# Side-chain swaps in an antibody against a helix-turn-helix regulator

The target is a helix-turn-helix transcriptional regulator from Lactobacillales.

Target sequence: MELKFSQEDLDTLSAILKETLSKELELLLQNIGINSPYLNKQETCDYLGISNNTLDAWIREGLPVIKIGKSVRFDRLTINDWMKSLEKLS

Starting antibody Fv, numbered sequentially along each chain: VH: EVQLVQSGAEVKKPGESLRISCKGSGYTFTEYWLEWVRQMPGKGLEWMGDIYLYVSFITYSPSFQGHVTISADKSISTAYLQWSSLKASDTAMYYCARMGRPSETYDDYWGQGTLVTVSS VL: DIVMTQTPLSLPVTPGEPASISCKSSQSLYDSLLGINFLTWYLQKPGQSPQLLIYWGSRRVSGVPDRFSGSGSGTDFTLKISRVEAEDVGVYYCQNRLDFNLTFGQGTKLEIK

Every structure and outcome here is a computational prediction, and none comes from an assay.

## Step 1: heavy Y106D

Q: What happens when heavy Y106, in CDR-H3, becomes aspartate?

A: Predicted binding is stronger. The tyrosine lies against target E61 and hydrogen bonds to it, while the aspartate has no lasting contact with the target. Nearby, however, heavy S103 gains hydrogen bonds to the backbone of target E61, and heavy Y54 gains one to the backbone of target K67. Some contacts with target W58, L86 and S90 disappear. Removing the ring may let the loop settle more favorably. Heavy Y106D joins the baseline.

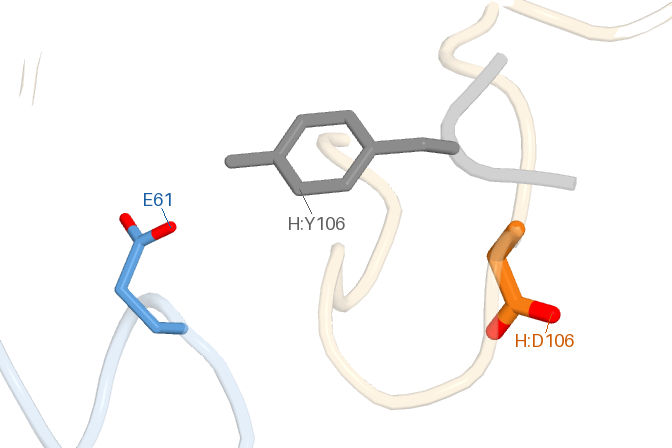
Heavy Y106D beside target E61, with the old side chain in gray, the new one in orange and the target in blue. Here and below, any dashes link polar atoms that lie close in one sampled model; the text follows the consensus of the predictions, so the two can differ.

## Step 2: heavy V55P

Q: How does proline fare in place of heavy V55, in CDR-H2?

A: It scores far below the baseline. Valine touches target V65 and V72, whereas proline touches S71 and V72. Heavy Y54 loses its hydrogen bonds with target K67, and heavy T59 its bond to target R60, although heavy T30 picks up a bond to K67. Proline restricts the backbone, which plausibly distorts this loop.

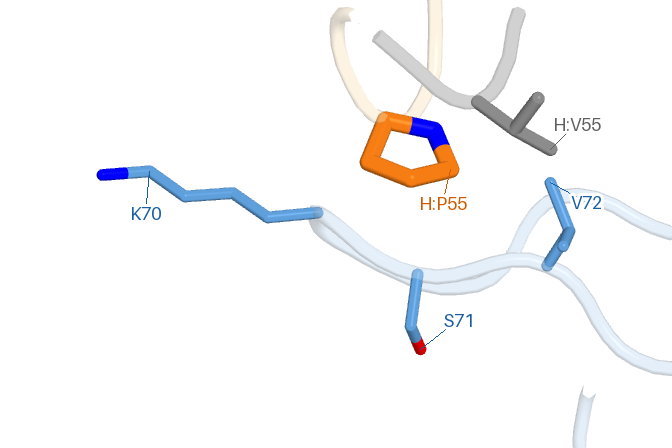
Heavy V55P with target K70, S71 and V72, the old binder overlaid on the new pose.

## Step 3: light D31G

Q: What follows from swapping light D31, in CDR-L1, for glycine?

A: The swap is predicted to be severely damaging. The aspartate rests against target W58 and hydrogen bonds to it, but with glycine the antibody cannot be placed reliably on the target. Losing a partner for the tryptophan's ring NH could be responsible, as could a floppier loop.

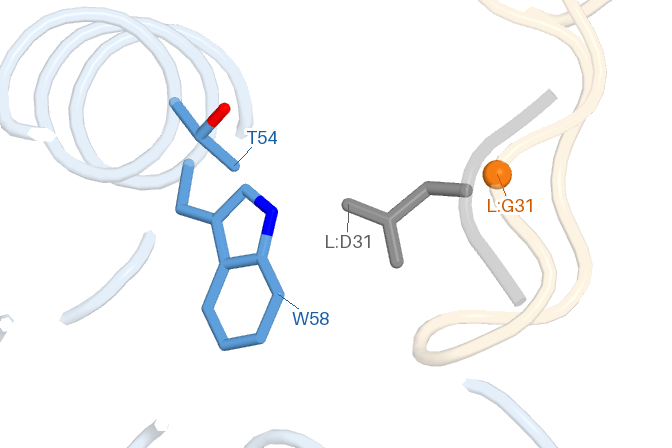
Light D31G with target T54 and W58.

## Step 4: heavy P102L

Q: What does leucine do at heavy P102, in CDR-H3?

A: Predicted binding is weaker. Proline's packing against target E61 gives way to a hydrogen bond between the two backbones. Light F38 also gains contact with target W58, and light D99 a hydrogen bond to target N53. These gains leave the decline without a clear explanation, though the lost packing may matter.

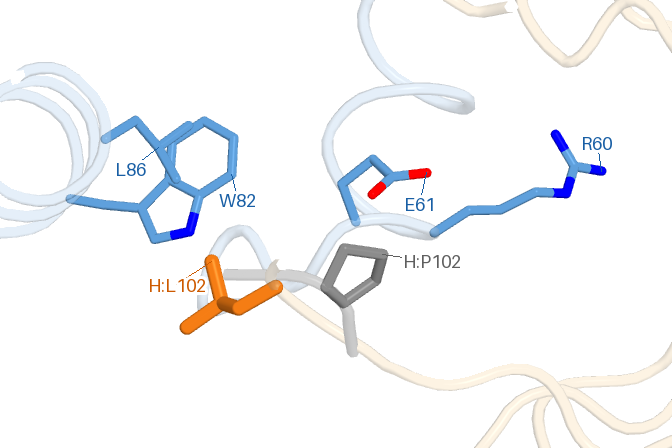
Heavy P102L with target R60, E61, W82 and L86.

## Step 5: heavy S103N

Q: How does asparagine compare with serine at heavy S103, in CDR-H3?

A: The two score about level. Serine hydrogen bonds to target W82 and the backbone of E61, while asparagine bonds to target S85 and leans on L86. Elsewhere, light F38 and D99 gain contacts and heavy Y54 loses a backbone bond. One set of polar contacts seems to stand in for another. The baseline keeps serine.

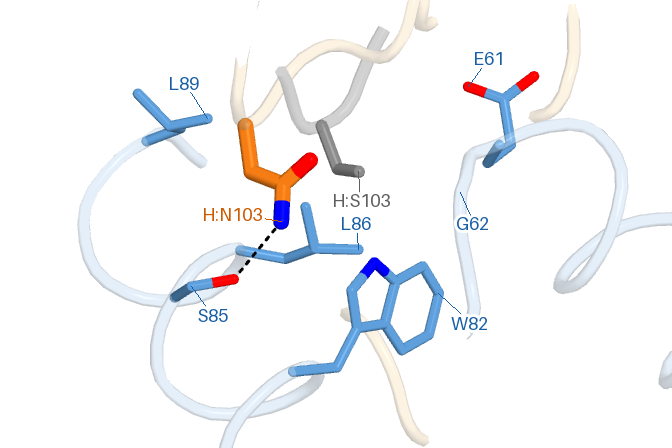
Heavy S103N with target E61, G62, W82, S85, L86 and L89.

## Step 6: light F38D

Q: What if light F38, in CDR-L1, becomes aspartate?

A: Predicted binding is much weaker. The phenylalanine covers target A57 and E61, and the variant yields no trustworthy complex. Aspartate would remove a broad packing surface and bring negative charge close to the glutamate, and either could be costly.

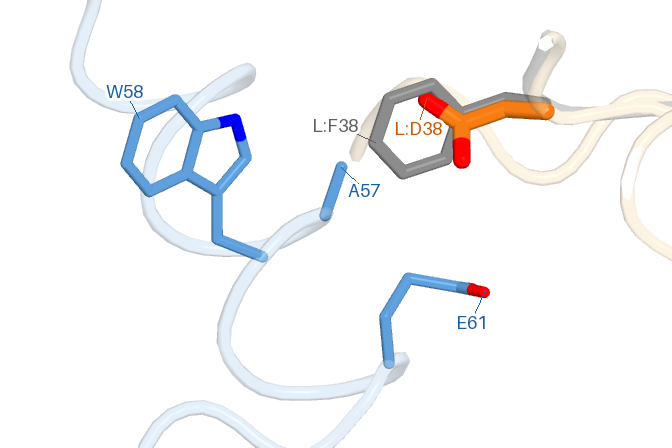
Light F38D overlaid on the earlier pose, with target A57, W58 and E61.

## Step 7: heavy P102H

Q: What does histidine do at heavy P102, in CDR-H3?

A: This swap is predicted to be advantageous. Histidine packs against target E61 as proline does, and adds both a backbone-to-backbone hydrogen bond and a side-chain bond to it. Light R97 gains a salt bridge to the same glutamate, and light D99 a hydrogen bond to target N53.

The leucine variant also has the backbone bond and the light D99 bond, so those alone are unlikely to explain the gain. A polar ring that both packs against and bonds to the glutamate, along with the new salt bridge, is the likelier cause. Heavy P102H joins Y106D in the baseline.

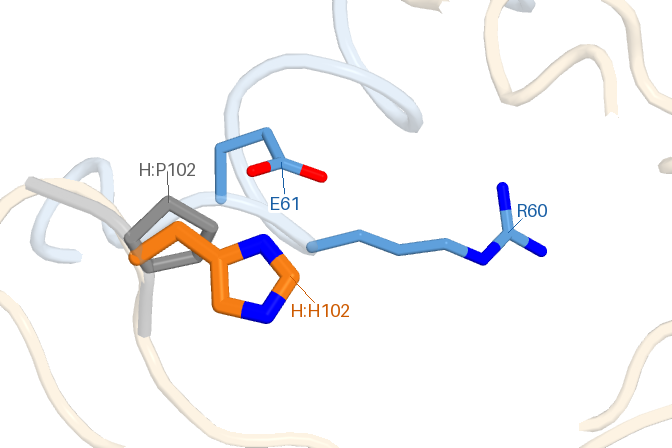
Heavy P102H with target R60 and E61.

## Step 8: light L34D

Q: How does the design respond to aspartate at light L34, in CDR-L1?

A: It scores far below the baseline. Leucine nestles among target W58, W82, M83 and L86, a hydrophobic patch on the helices. With aspartate, no convincing binding arrangement emerges, probably because burying a charge there means shedding water for little in return.

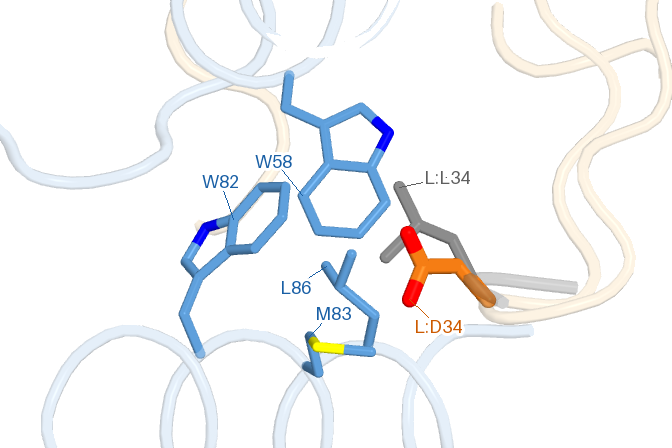
Light L34D overlaid on the earlier pose, with target W58, W82, M83 and L86.

## Step 9: heavy S103D

Q: What comes of placing aspartate at heavy S103, in CDR-H3?

A: The swap is predicted to be damaging. Aspartate retains serine's backbone-to-backbone bond with target E61 and its contacts with W82, and adds packing against E61 and G62. But target E61 loses serine's other hydrogen bond, its backbone bond with heavy H102 and its salt bridge with light R97. Since neutral asparagine is tolerated, albeit on an earlier baseline, the charge may be what unsettles this network.

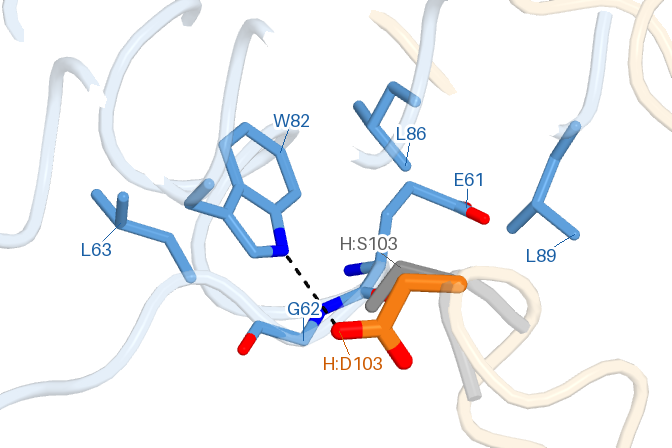
Heavy S103D with target E61, G62, L63, W82, L86 and L89.

## Step 10: heavy Y54W

Q: What is the effect of tryptophan at heavy Y54, in CDR-H2?

A: Predicted binding is about unchanged. Tyrosine lies against target V65 and K67 and hydrogen bonds to the backbone of K67. Tryptophan still lies against K67 but bonds to the backbone of V65, so either ring appears to suit this surface. Tyrosine stays.

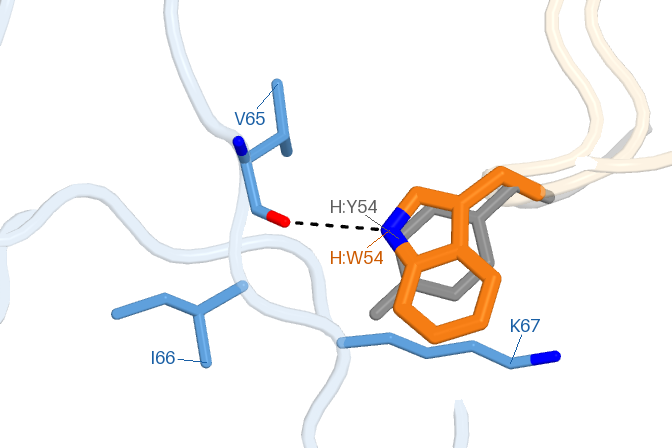
Heavy Y54W with target V65, I66 and K67.

## Step 11: light L34Y

Q: How does tyrosine fare at light L34, in CDR-L1?

A: Predicted binding is far weaker. Where leucine fits among target W58, W82, M83 and L86, tyrosine leaves the antibody without a dependable placement. Its ring may be too bulky or its hydroxyl too polar. Together with the aspartate result, this suggests the patch selects for both size and nonpolar character.

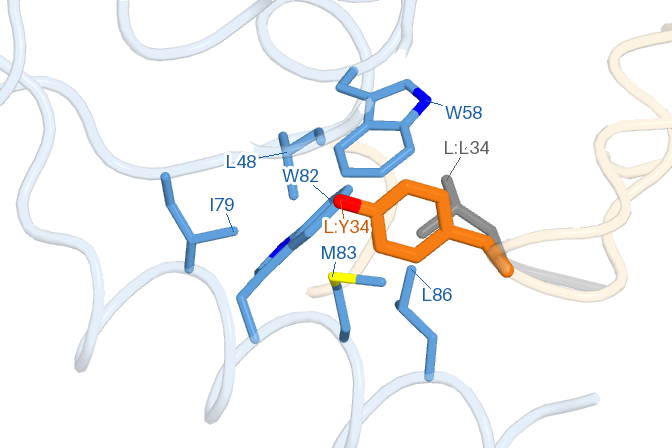
Light L34Y overlaid on the earlier pose, with target L48, W58, I79, W82, M83 and L86.

## Step 12: heavy F57L

Q: What happens when heavy F57, in CDR-H2, becomes leucine?

A: The swap is predicted to be tolerated, with no clear gain. Phenylalanine meets target V72, while leucine only grazes target K41 and D56. Light D99 also loses its bond to target N53. Neither lost contact seems essential, and the baseline keeps phenylalanine.

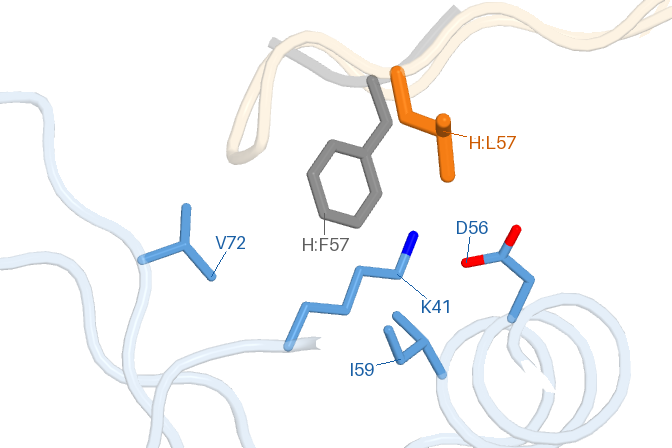
Heavy F57L with target K41, D56, I59 and V72.

## Step 13: light R59K

Q: How does lysine compare with arginine at light R59, in CDR-L2?

A: It scores roughly level with the baseline. Both hydrogen bond to the backbone of target L89, though only arginine also packs against that residue. A long, positively charged donor may be enough here. Arginine stays.

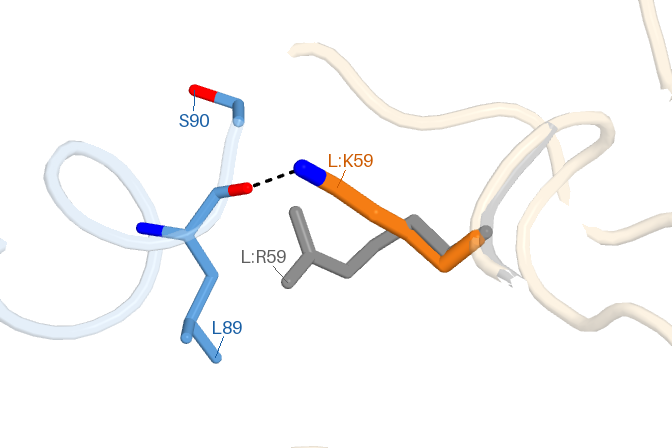
Light R59K with target L89 and S90.

## Step 14: heavy Y54F

Q: What if heavy Y54, in CDR-H2, loses its hydroxyl to become phenylalanine?

A: Predicted binding holds about steady. The ring still touches target V65 and K67, but the hydrogen bond to the K67 backbone is gone. With tryptophan also tolerated, aromatic packing appears to matter more than that bond. The swap is not carried forward.

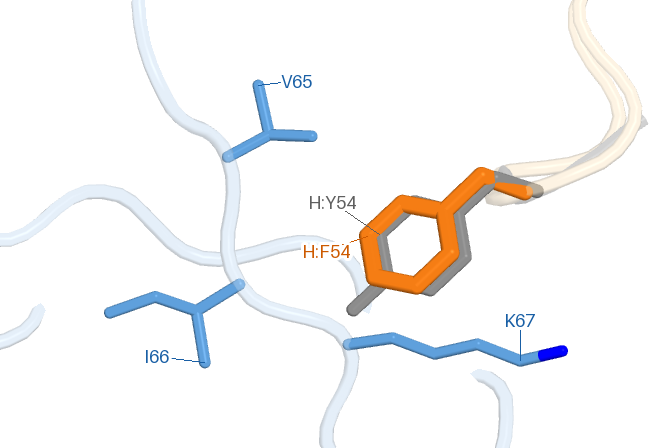
Heavy Y54F with target V65, I66 and K67.

## Step 15: heavy D50W

Q: What does tryptophan do in place of heavy D50, in CDR-H2?

A: It is predicted to be highly damaging. Aspartate forms a salt bridge with target R60, and the variant gives no credible complex. Tryptophan cannot balance the arginine's charge and may also crowd the site, two effects that this swap cannot separate.

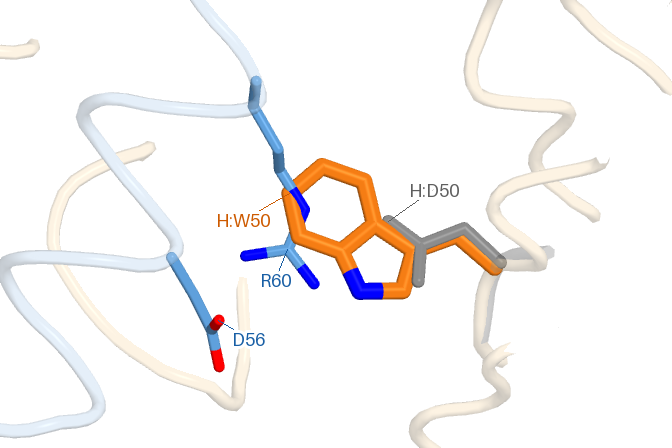
Heavy D50W overlaid on the earlier pose, with target D56 and R60.

## The final design

The best design combines heavy Y106D + P102H. It scores above the starting antibody, and its interface is predicted with confidence.

Final sequence: VH: EVQLVQSGAEVKKPGESLRISCKGSGYTFTEYWLEWVRQMPGKGLEWMGDIYLYVSFITYSPSFQGHVTISADKSISTAYLQWSSLKASDTAMYYCARMGRHSETDDDYWGQGTLVTVSS VL: DIVMTQTPLSLPVTPGEPASISCKSSQSLYDSLLGINFLTWYLQKPGQSPQLLIYWGSRRVSGVPDRFSGSGSGTDFTLKISRVEAEDVGVYYCQNRLDFNLTFGQGTKLEIK

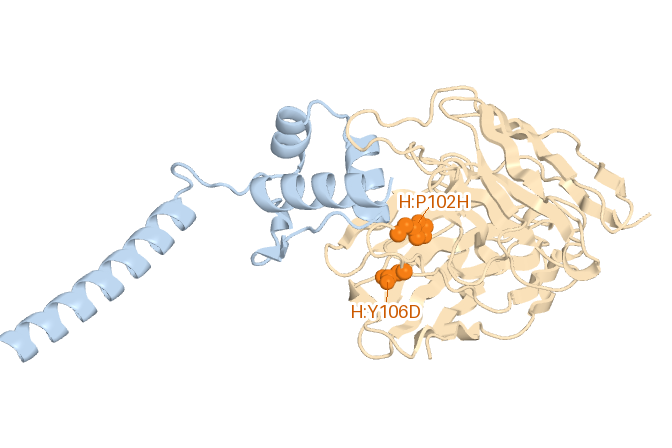
The final complex, with the target in pale blue, the binder in pale orange and the heavy Y106D + P102H side chains as orange spheres.

## What this target wants from a binder

The predictions favor a binder that matches the helical stretch around target W58, R60 and E61. On the light chain, that means a hydrogen-bond acceptor at position 31 for target W58, a leucine-sized nonpolar residue at 34 for the hydrophobic patch, and a ring at 38 over target A57 and E61. On the heavy chain, it means an acid at 50 for target R60, histidine at 102 for target E61, and a small, neutral polar residue at 103. At heavy 106, aspartate is favored over tyrosine, apparently through its effect on neighboring contacts.

There is more freedom elsewhere. Heavy 54 accepts other aromatic rings, heavy 57 accepts leucine and light 59 accepts lysine, all with little change in predicted binding.

The predictions argue against aspartate at light 34, light 38 or heavy 103, and against large rings at light 34 or heavy 50. They also disfavor leucine at heavy 102, proline at heavy 55 and glycine at light 31.